The target is a bacterial DNA-binding protein, or possibly one domain of it, and the binder is a helical miniprotein of 69 residues. The site is formed by helices near the start of the target's chain, the loop between them and a neighboring stretch of strands.

Target sequence: MNKAELVESIAEMTNLPKAVCKDALEACLDSITQALKSNKSVVLTGFGSFKVAKRKARMGVNPATGKKMQIPARKVARFSPGKALRGLIK

Starting binder sequence: SGEDRRRAAFLRLLLILLVLAAENIDSLSERKQRVARRAFRPFLRAFDRYGIARERPRDVEIVRRAAAQ

Structure prediction before any mutation:
Amino acid sequence: MNKAELVESIAEMTNLPKAVCKDALEACLDSITQALKSNKSVVLTGFGSFKVAKRKARMGVNPATGKKMQIPARKVARFSPGKALRGLIK
Amino acid sequence: SGEDRRRAAFLRLLLILLVLAAENIDSLSERKQRVARRAFRPFLRAFDRYGIARERPRDVEIVRRAAAQ
Repeated sequence: MNKAELVESIAEMTNLPKAVCKDALEACLDSITQALKSNKSVVLTGFGSFKVAKRKARMGVNPATGKKMQIPARKVARFSPGKALRGLIK
Repeated sequence: SGEDRRRAAFLRLLLILLVLAAENIDSLSERKQRVARRAFRPFLRAFDRYGIARERPRDVEIVRRAAAQ
């Protein structure tokens, strides 16, 4: 299911125009994006949470050369499903 | 009707998402803010129609204030 298909599903469930549902969905996604860019979490009670997790820099081995190389630190976005959602997905 | 009950259940979930967008709307570009505020208004009518505004008046008011700006 892609974004356009999700918008159609929202419009069917709400009986609202697709253009309205698309704009509302994009506002929600943009809000989550801005929060994560600011290193803030987003909690959607009854669904799950979005947060930024850090991966530390570490030393690894270049598989092509066998030499040590540094794997740099980075941030990753993470979604953690809440209890209700986990219970529905078995 | 069963369809009206299903729509109301879904609208309750969407209210959670719209409150998030409304609380963070100032973080969006001016153009995106205008688009979002315009898109909230039809949902406010649906929340009134299906009794969501009565159940969750504080949450609906957050969305209403954002739509009015």

Every structure and every effect on binding described here is computed, not measured.

The binder begins with two helices laid across the site. On helix 1, F10 meets the target's I10, M13 and T14, while I16, L17, L20 and A21 cover a mostly nonpolar area that includes target A27, C28, I32, V42 and L44. On helix 2, K32 forms a salt bridge with target D30, and V35, A39, P42 and F43 run from target D23 toward L16. Each step makes one replacement in the working design, meaning the best variant so far, and is judged against it.

We begin on the binder's helix 1 with R7→Y, and predicted affinity decreases sharply. The arginine only grazes target E12 and M13, yet with tyrosine the model cannot place the binder reliably. A flexible, positive side chain may suit the neighborhood of a glutamate better than a rigid ring does, but such light contact does not explain so large a loss. R7 stays.

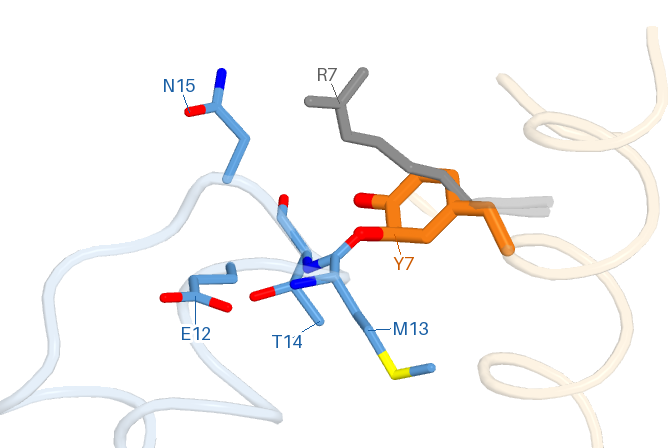
R7→Y beside target E12, M13, T14 and N15, with the old side chain in gray, the new one in orange and target residues in blue. Throughout, dashed lines are the polar contacts of just the one model drawn; the text counts only contacts that most of the models share.

On helix 2, F43→A makes the modelled interaction much weaker. The phenylalanine ring lies over a hydrophobic patch made of target L16, V20, C21 and A24, and the alanine variant has no dependable bound position. A single methyl group cannot span that patch, so the replacement probably removes an anchor for this end of the helix. The working design keeps F43.

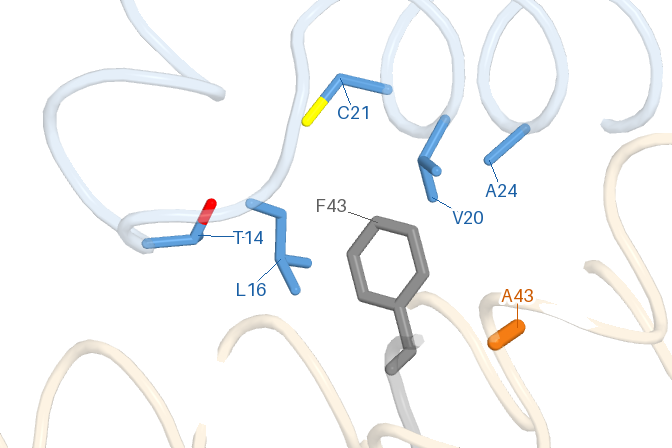
F43→A with target T14, L16, V20, C21 and A24.

One residue earlier, P42→H is computed to be unfavorable. Proline's compact ring rests against target L16 and V20, on the same patch that the binder's F43 uses. With histidine, the arrangement of the complex becomes uncertain. A larger, more polar ring is plausibly a poor partner for these aliphatic side chains, and the proline is retained.

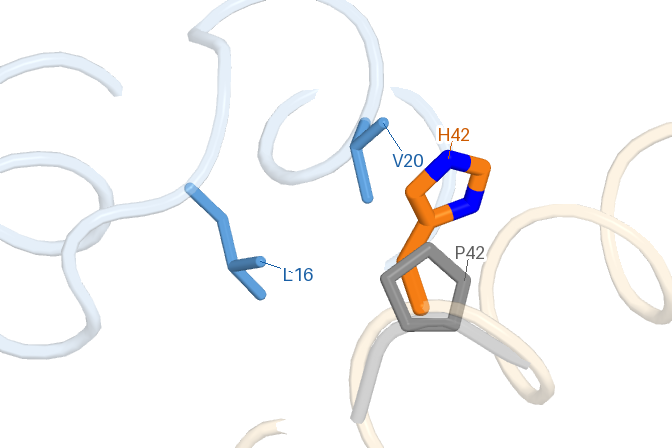
P42→H next to target L16 and V20.

With I16→P in helix 1, predicted affinity increases. The isoleucine sits against target L44, whereas the proline only brushes it. Nearer the start of the helix, the binder's R7 picks up target T14 and its R6 lets go of target M13. Less contact at the replaced position is no explanation for a gain. Proline lacks a backbone amide hydrogen and often bends a helix, so one possibility is that it changes how helix 1 sits on the site. P16 enters the working design.

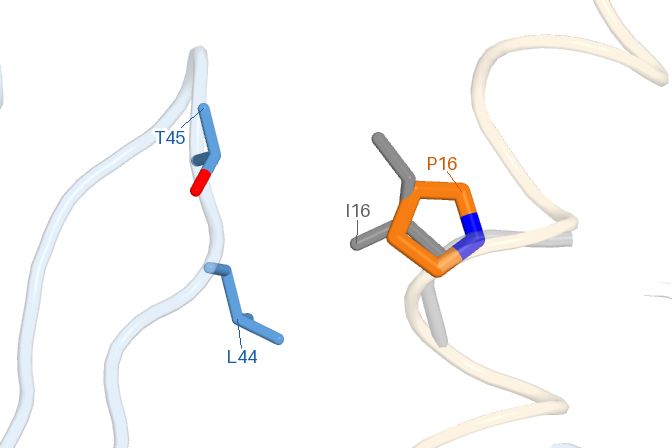
I16→P near target L44 and T45.

The next step, V35→R in helix 2, makes the modelled interaction stronger. Both side chains lean on target D23. It is tempting to credit attraction between opposite charges, but no salt bridge appears. The new contacts are elsewhere: binder R7 forms a hydrogen bond to the backbone of target M13, and binder A39 reaches target V20. Valine branches close to the backbone and is a modest helix former, so a longer, polar residue may better suit a helix facing an acidic surface. R35 is carried forward alongside P16.

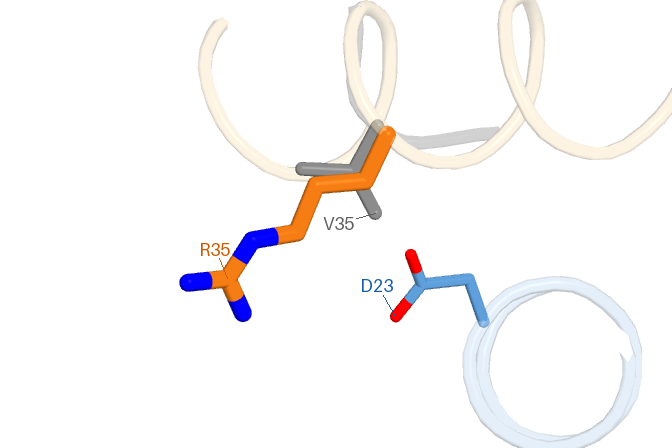
V35→R opposite target D23.

After A21→L in helix 1, the design is far less likely to bind, by the model. Leucine meets the same target residues as alanine, A27 and C28, so its extra bulk brings no new partner. Meanwhile binder R7 loses both its hydrogen bond to target M13 and its contact with T14, and binder S27 parts from target Q34. Losses toward both ends of the helix suggest that the larger side chain props it away from the surface. Alanine remains.

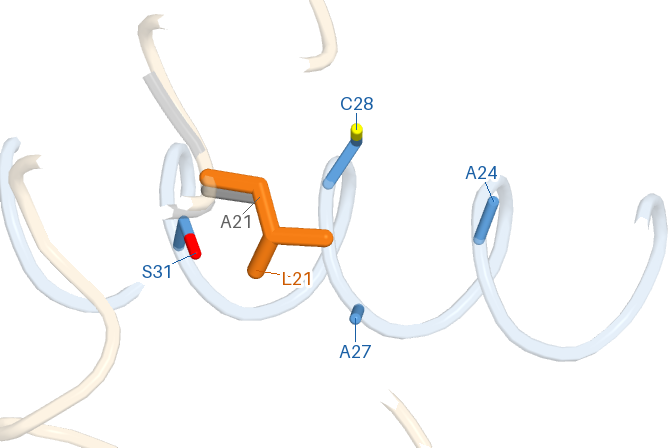
A21→L among target A24, A27, C28 and S31.

Also in helix 1, L18→T brings a large decrease in predicted affinity. The leucine makes only glancing contact with target A24 and C28, and threonine keeps just the one with C28. That difference seems too small to account for the result. Leucine may help support the binder's own fold, which a shorter, polar, branched residue would do less well. L18 is kept.

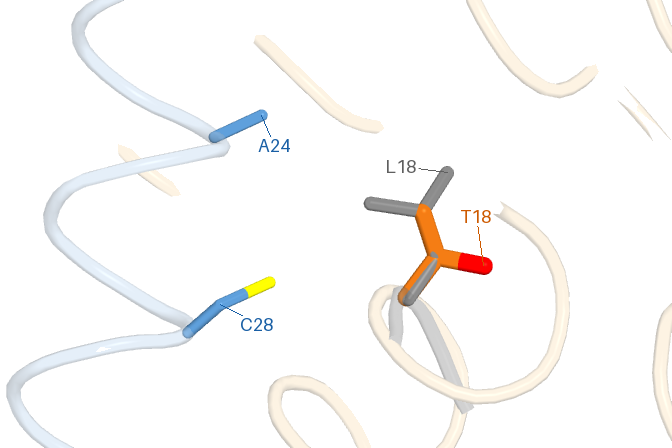
L18→T with target A24 and C28.

Over on helix 2, A36→L makes the modelled interaction weaker. Alanine scarcely reaches target A27, while leucine presses against it. In exchange, the binder's A21, S27 and K32 lose their respective packing against target C28, Q34 and D30. The larger side chain may act as a wedge, making one contact closer while loosening those around it. The working design keeps A36.

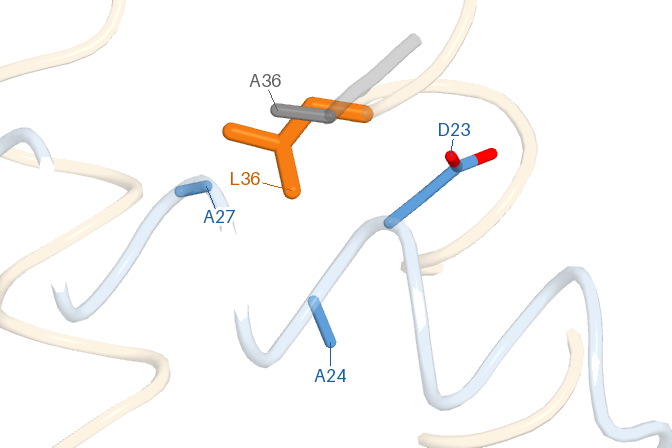
A36→L facing target D23, A24 and A27.

At position 43 again, F43→V is computed to be strongly unfavorable. In the working design the ring covers target L16, V20 and A24, while valine hardly reaches L16 and V20. Binder R7 loses its hydrogen bond to target M13, and binder L11 its contact with target T14. Binder R35 gains salt bridges to target D23 and E26, though it also approaches the positive K22, and these new pairings do not make up the difference. Taken with the alanine result, this suggests that the patch needs a large side chain as well as a nonpolar one. Phenylalanine stays in place.

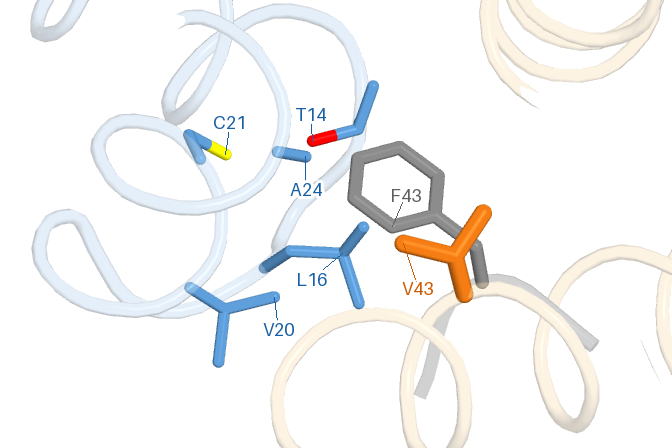
F43→V against target T14, L16, V20, C21 and A24.

With L17→F in helix 1, the modelled interaction gets much stronger. Leucine lies between target C28 and L44. Phenylalanine keeps L44 and exchanges C28 for F47, an aromatic residue in one of the target's strands. Binder L20 also settles onto target L44, while binder A39 loses target A24. The likely reason for the gain is that the broad ring extends farther into this hydrophobic region, where it can nest against another ring. F17 joins P16 and R35 in the working design.

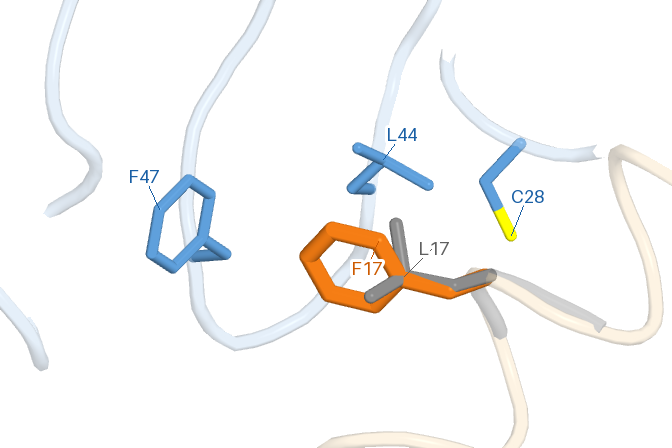
L17→F beside target C28, L44 and F47.

In helix 2, A39→E leaves the design much less likely to bind, by the model. The alanine's methyl group is tucked against target V20 and D23, and the glutamate variant yields no trustworthy complex. Glutamate would put both extra volume and a negative charge beside an aspartate, and this step alone cannot separate the two effects. The replacement is dropped.

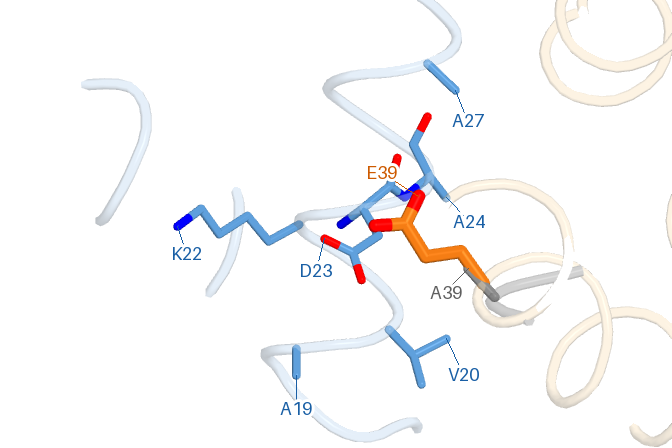
A39→E, with the variant laid onto the earlier design's pose, near target A19, V20, K22, D23, A24 and A27.

A turn away along the same helix, A36→W decreases predicted affinity steeply. Alanine only skims target A27, whereas tryptophan spreads over E26, A27 and D30. Binder R35 also gains a salt bridge to target E26, and binder F43 reaches target C21. However, the binder's L11, S27 and L28 lose their respective contacts with target T14, Q34 and A27. Like leucine at this position, the bulky ring seems to make room for itself by shifting the rest of the binder, so added local contact need not mean a better fit. A36 is retained.

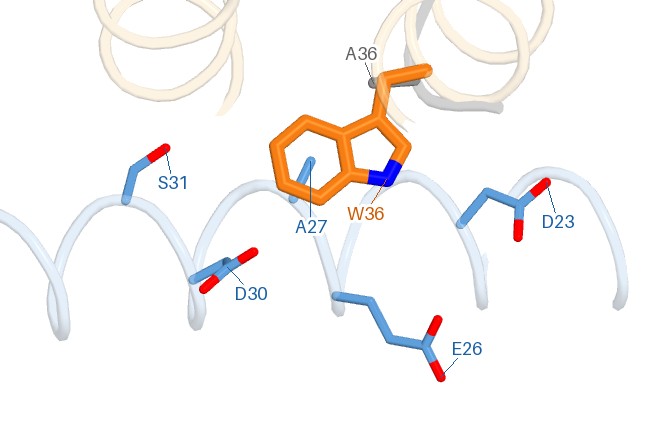
A36→W facing target D23, E26, A27, D30 and S31.

The replacement R35→H leaves predicted affinity about where it is. Histidine rests on target D23 as arginine does, and binder A39 regains target A24. Since histidine is mostly uncharged at neutral pH, a full positive charge appears unnecessary here. The working design continues with arginine.

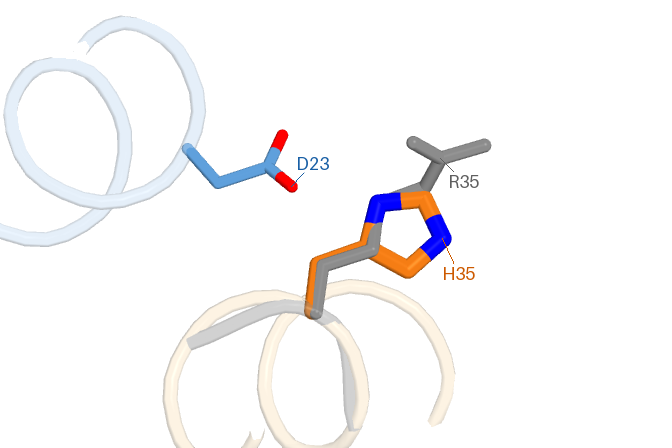
R35→H next to target D23.

Back in helix 1, A21→K makes the modelled interaction far weaker. Alanine fits closely against target A27 and C28, and with lysine the model finds no convincing placement for the binder. Burying a charge may add to the cost, but uncharged leucine also fares badly here, so lack of room is the simplest explanation for both. A21 stays.

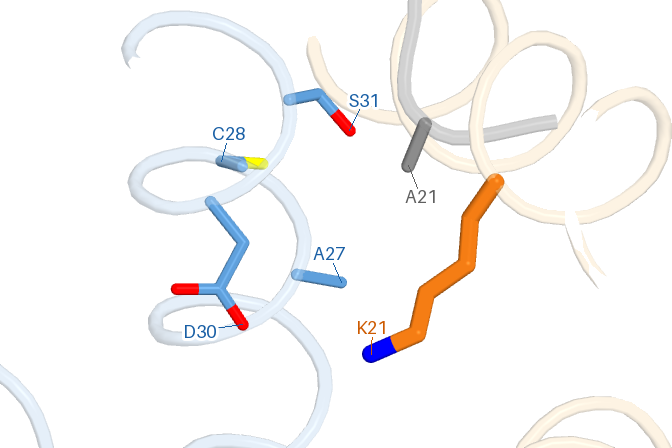
A21→K with target A27, C28, D30 and S31.

At the adjacent position, L20→M is computed to be roughly neutral. Leucine contacts target S31, I32, V42 and L44, where the target's helix meets its strand. Methionine keeps all of these and adds C28. The two side chains are similar in size and both hydrophobic, which probably lets them do the same job. Without a clear gain, L20 remains.

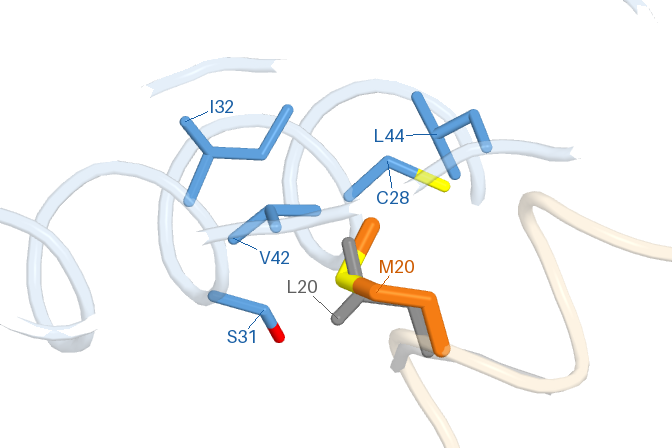
L20→M among target C28, S31, I32, V42 and L44.

With L20→N, the design is about as likely to bind as before, by the model. Asparagine stays against target V42 and forms a hydrogen bond to S31, but gives up I32 and L44. Elsewhere, binder A39 gains target A24 and binder L28 loses target A27. The hydrogen bond may offset the lost nonpolar contact, or the position may simply contribute less than its many neighbors imply. The working design is unchanged.

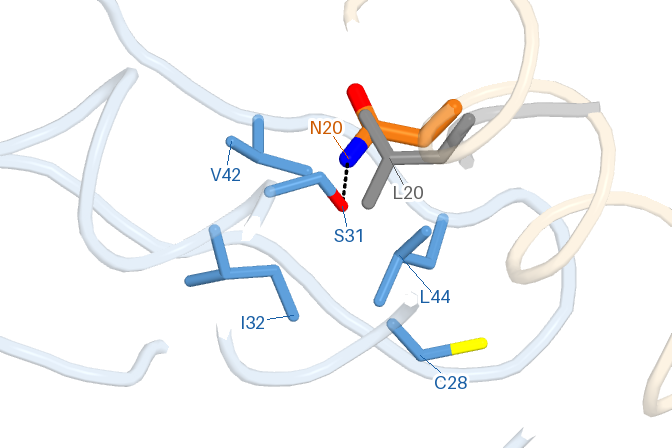
L20→N shown with target C28, S31, I32, V42 and L44.

The step L20→V makes no appreciable difference to the modelled interaction. The shorter valine holds on to target V42 and L44 but falls short of S31 and I32, while binder P16 picks up target T45. Every residue tried at position 20 touches target V42, and the remaining contacts appear exchangeable. Leucine is again kept.

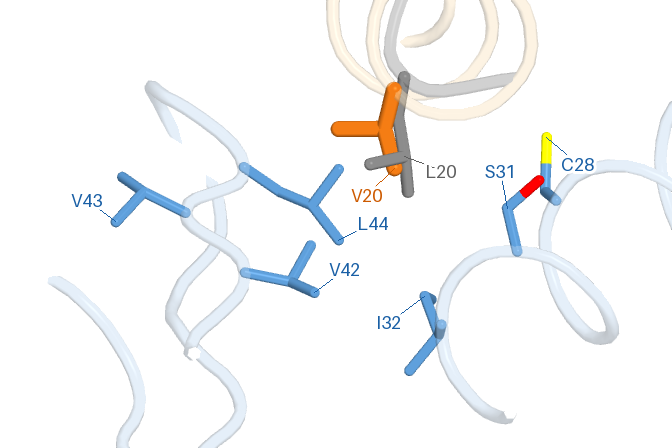
L20→V near target C28, S31, I32, V42, V43 and L44.

In helix 2, A39→L is computed to be highly unfavorable. Where alanine sits neatly against target V20 and D23, leucine leaves the binder without a reliable position on the target. Leucine carries no charge yet, like glutamate, causes a large loss, which points to size as the shared problem. The working design keeps A39.

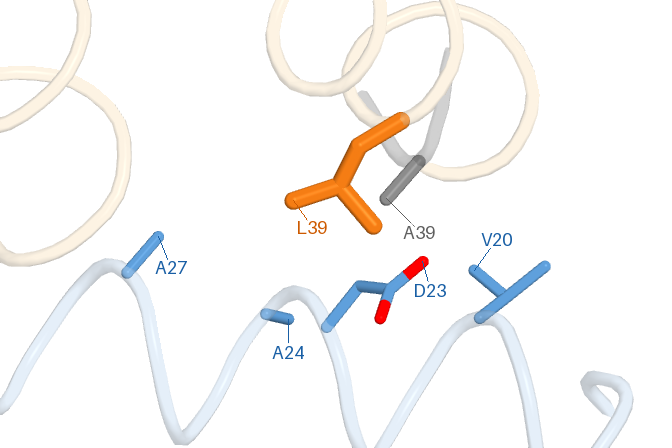
A39→L beside target V20, D23, A24 and A27.

Reversing a charge with R35→E leaves predicted affinity essentially unchanged. Glutamate still lies against target D23, now with its negative charge near those of D23 and E26. Binder K32 moves its salt bridge from target D30 to E26, which may ease the repulsion. Arginine, histidine and glutamate perform alike, so the earlier gain over valine is unlikely to come from charge pairing. A longer, polar side chain that does not branch next to the backbone is what they share. R35 stays.

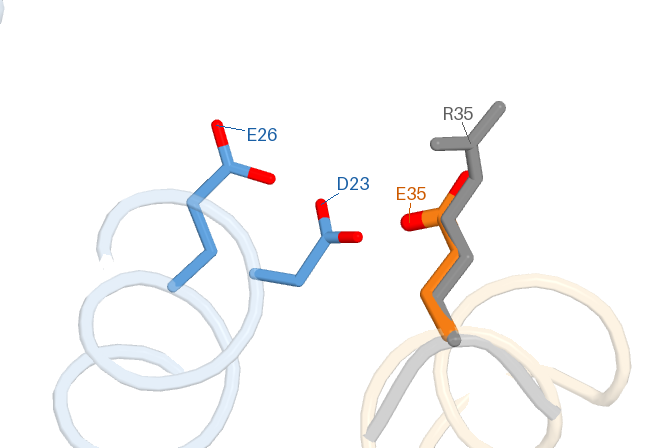
R35→E opposite target D23 and E26.

The best design of the series carries I16→P, L17→F and V35→R, and its modelled interaction is much stronger than that of the starting binder, with a confidently predicted interface.

Final binder sequence: SGEDRRRAAFLRLLLPFLVLAAENIDSLSERKQRRARRAFRPFLRAFDRYGIARERPRDVEIVRRAAAQ

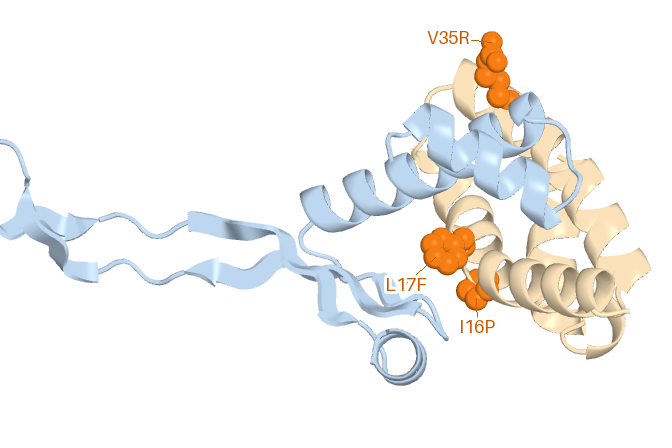
The whole final complex, with the target in pale blue, the binder in pale orange and the side chains that differ from the start as orange spheres.

For this target, the predictions favor a binder that puts a large aromatic side chain on each of two hydrophobic patches. Binder F17 meets target L44 and F47 and does much better than leucine. Binder F43 covers target L16, V20 and A24, where alanine and valine both seem too small, and beside it proline is preferred to histidine at position 42. Binder F10 against target I10, M13 and T14, and binder K32 against target D30, also belong to the interface, though neither is tested by replacement.

Between the patches, the model favors alanine at binder positions 21, 36 and 39, which face the target helix running through V20, D23, A27 and C28. Every larger residue tried at these positions lowers predicted affinity. The binder's R7 and L18 are best left alone despite their light initial contacts, and proline is favored over isoleucine at position 16, for reasons the contacts leave open. There is more freedom at position 20, which accepts leucine, methionine, valine or asparagine, and at position 35, which accepts polar residues of either charge. What the predictions chiefly discourage is shrinking the aromatic anchors or adding bulk where the binder lies close against the target's helix.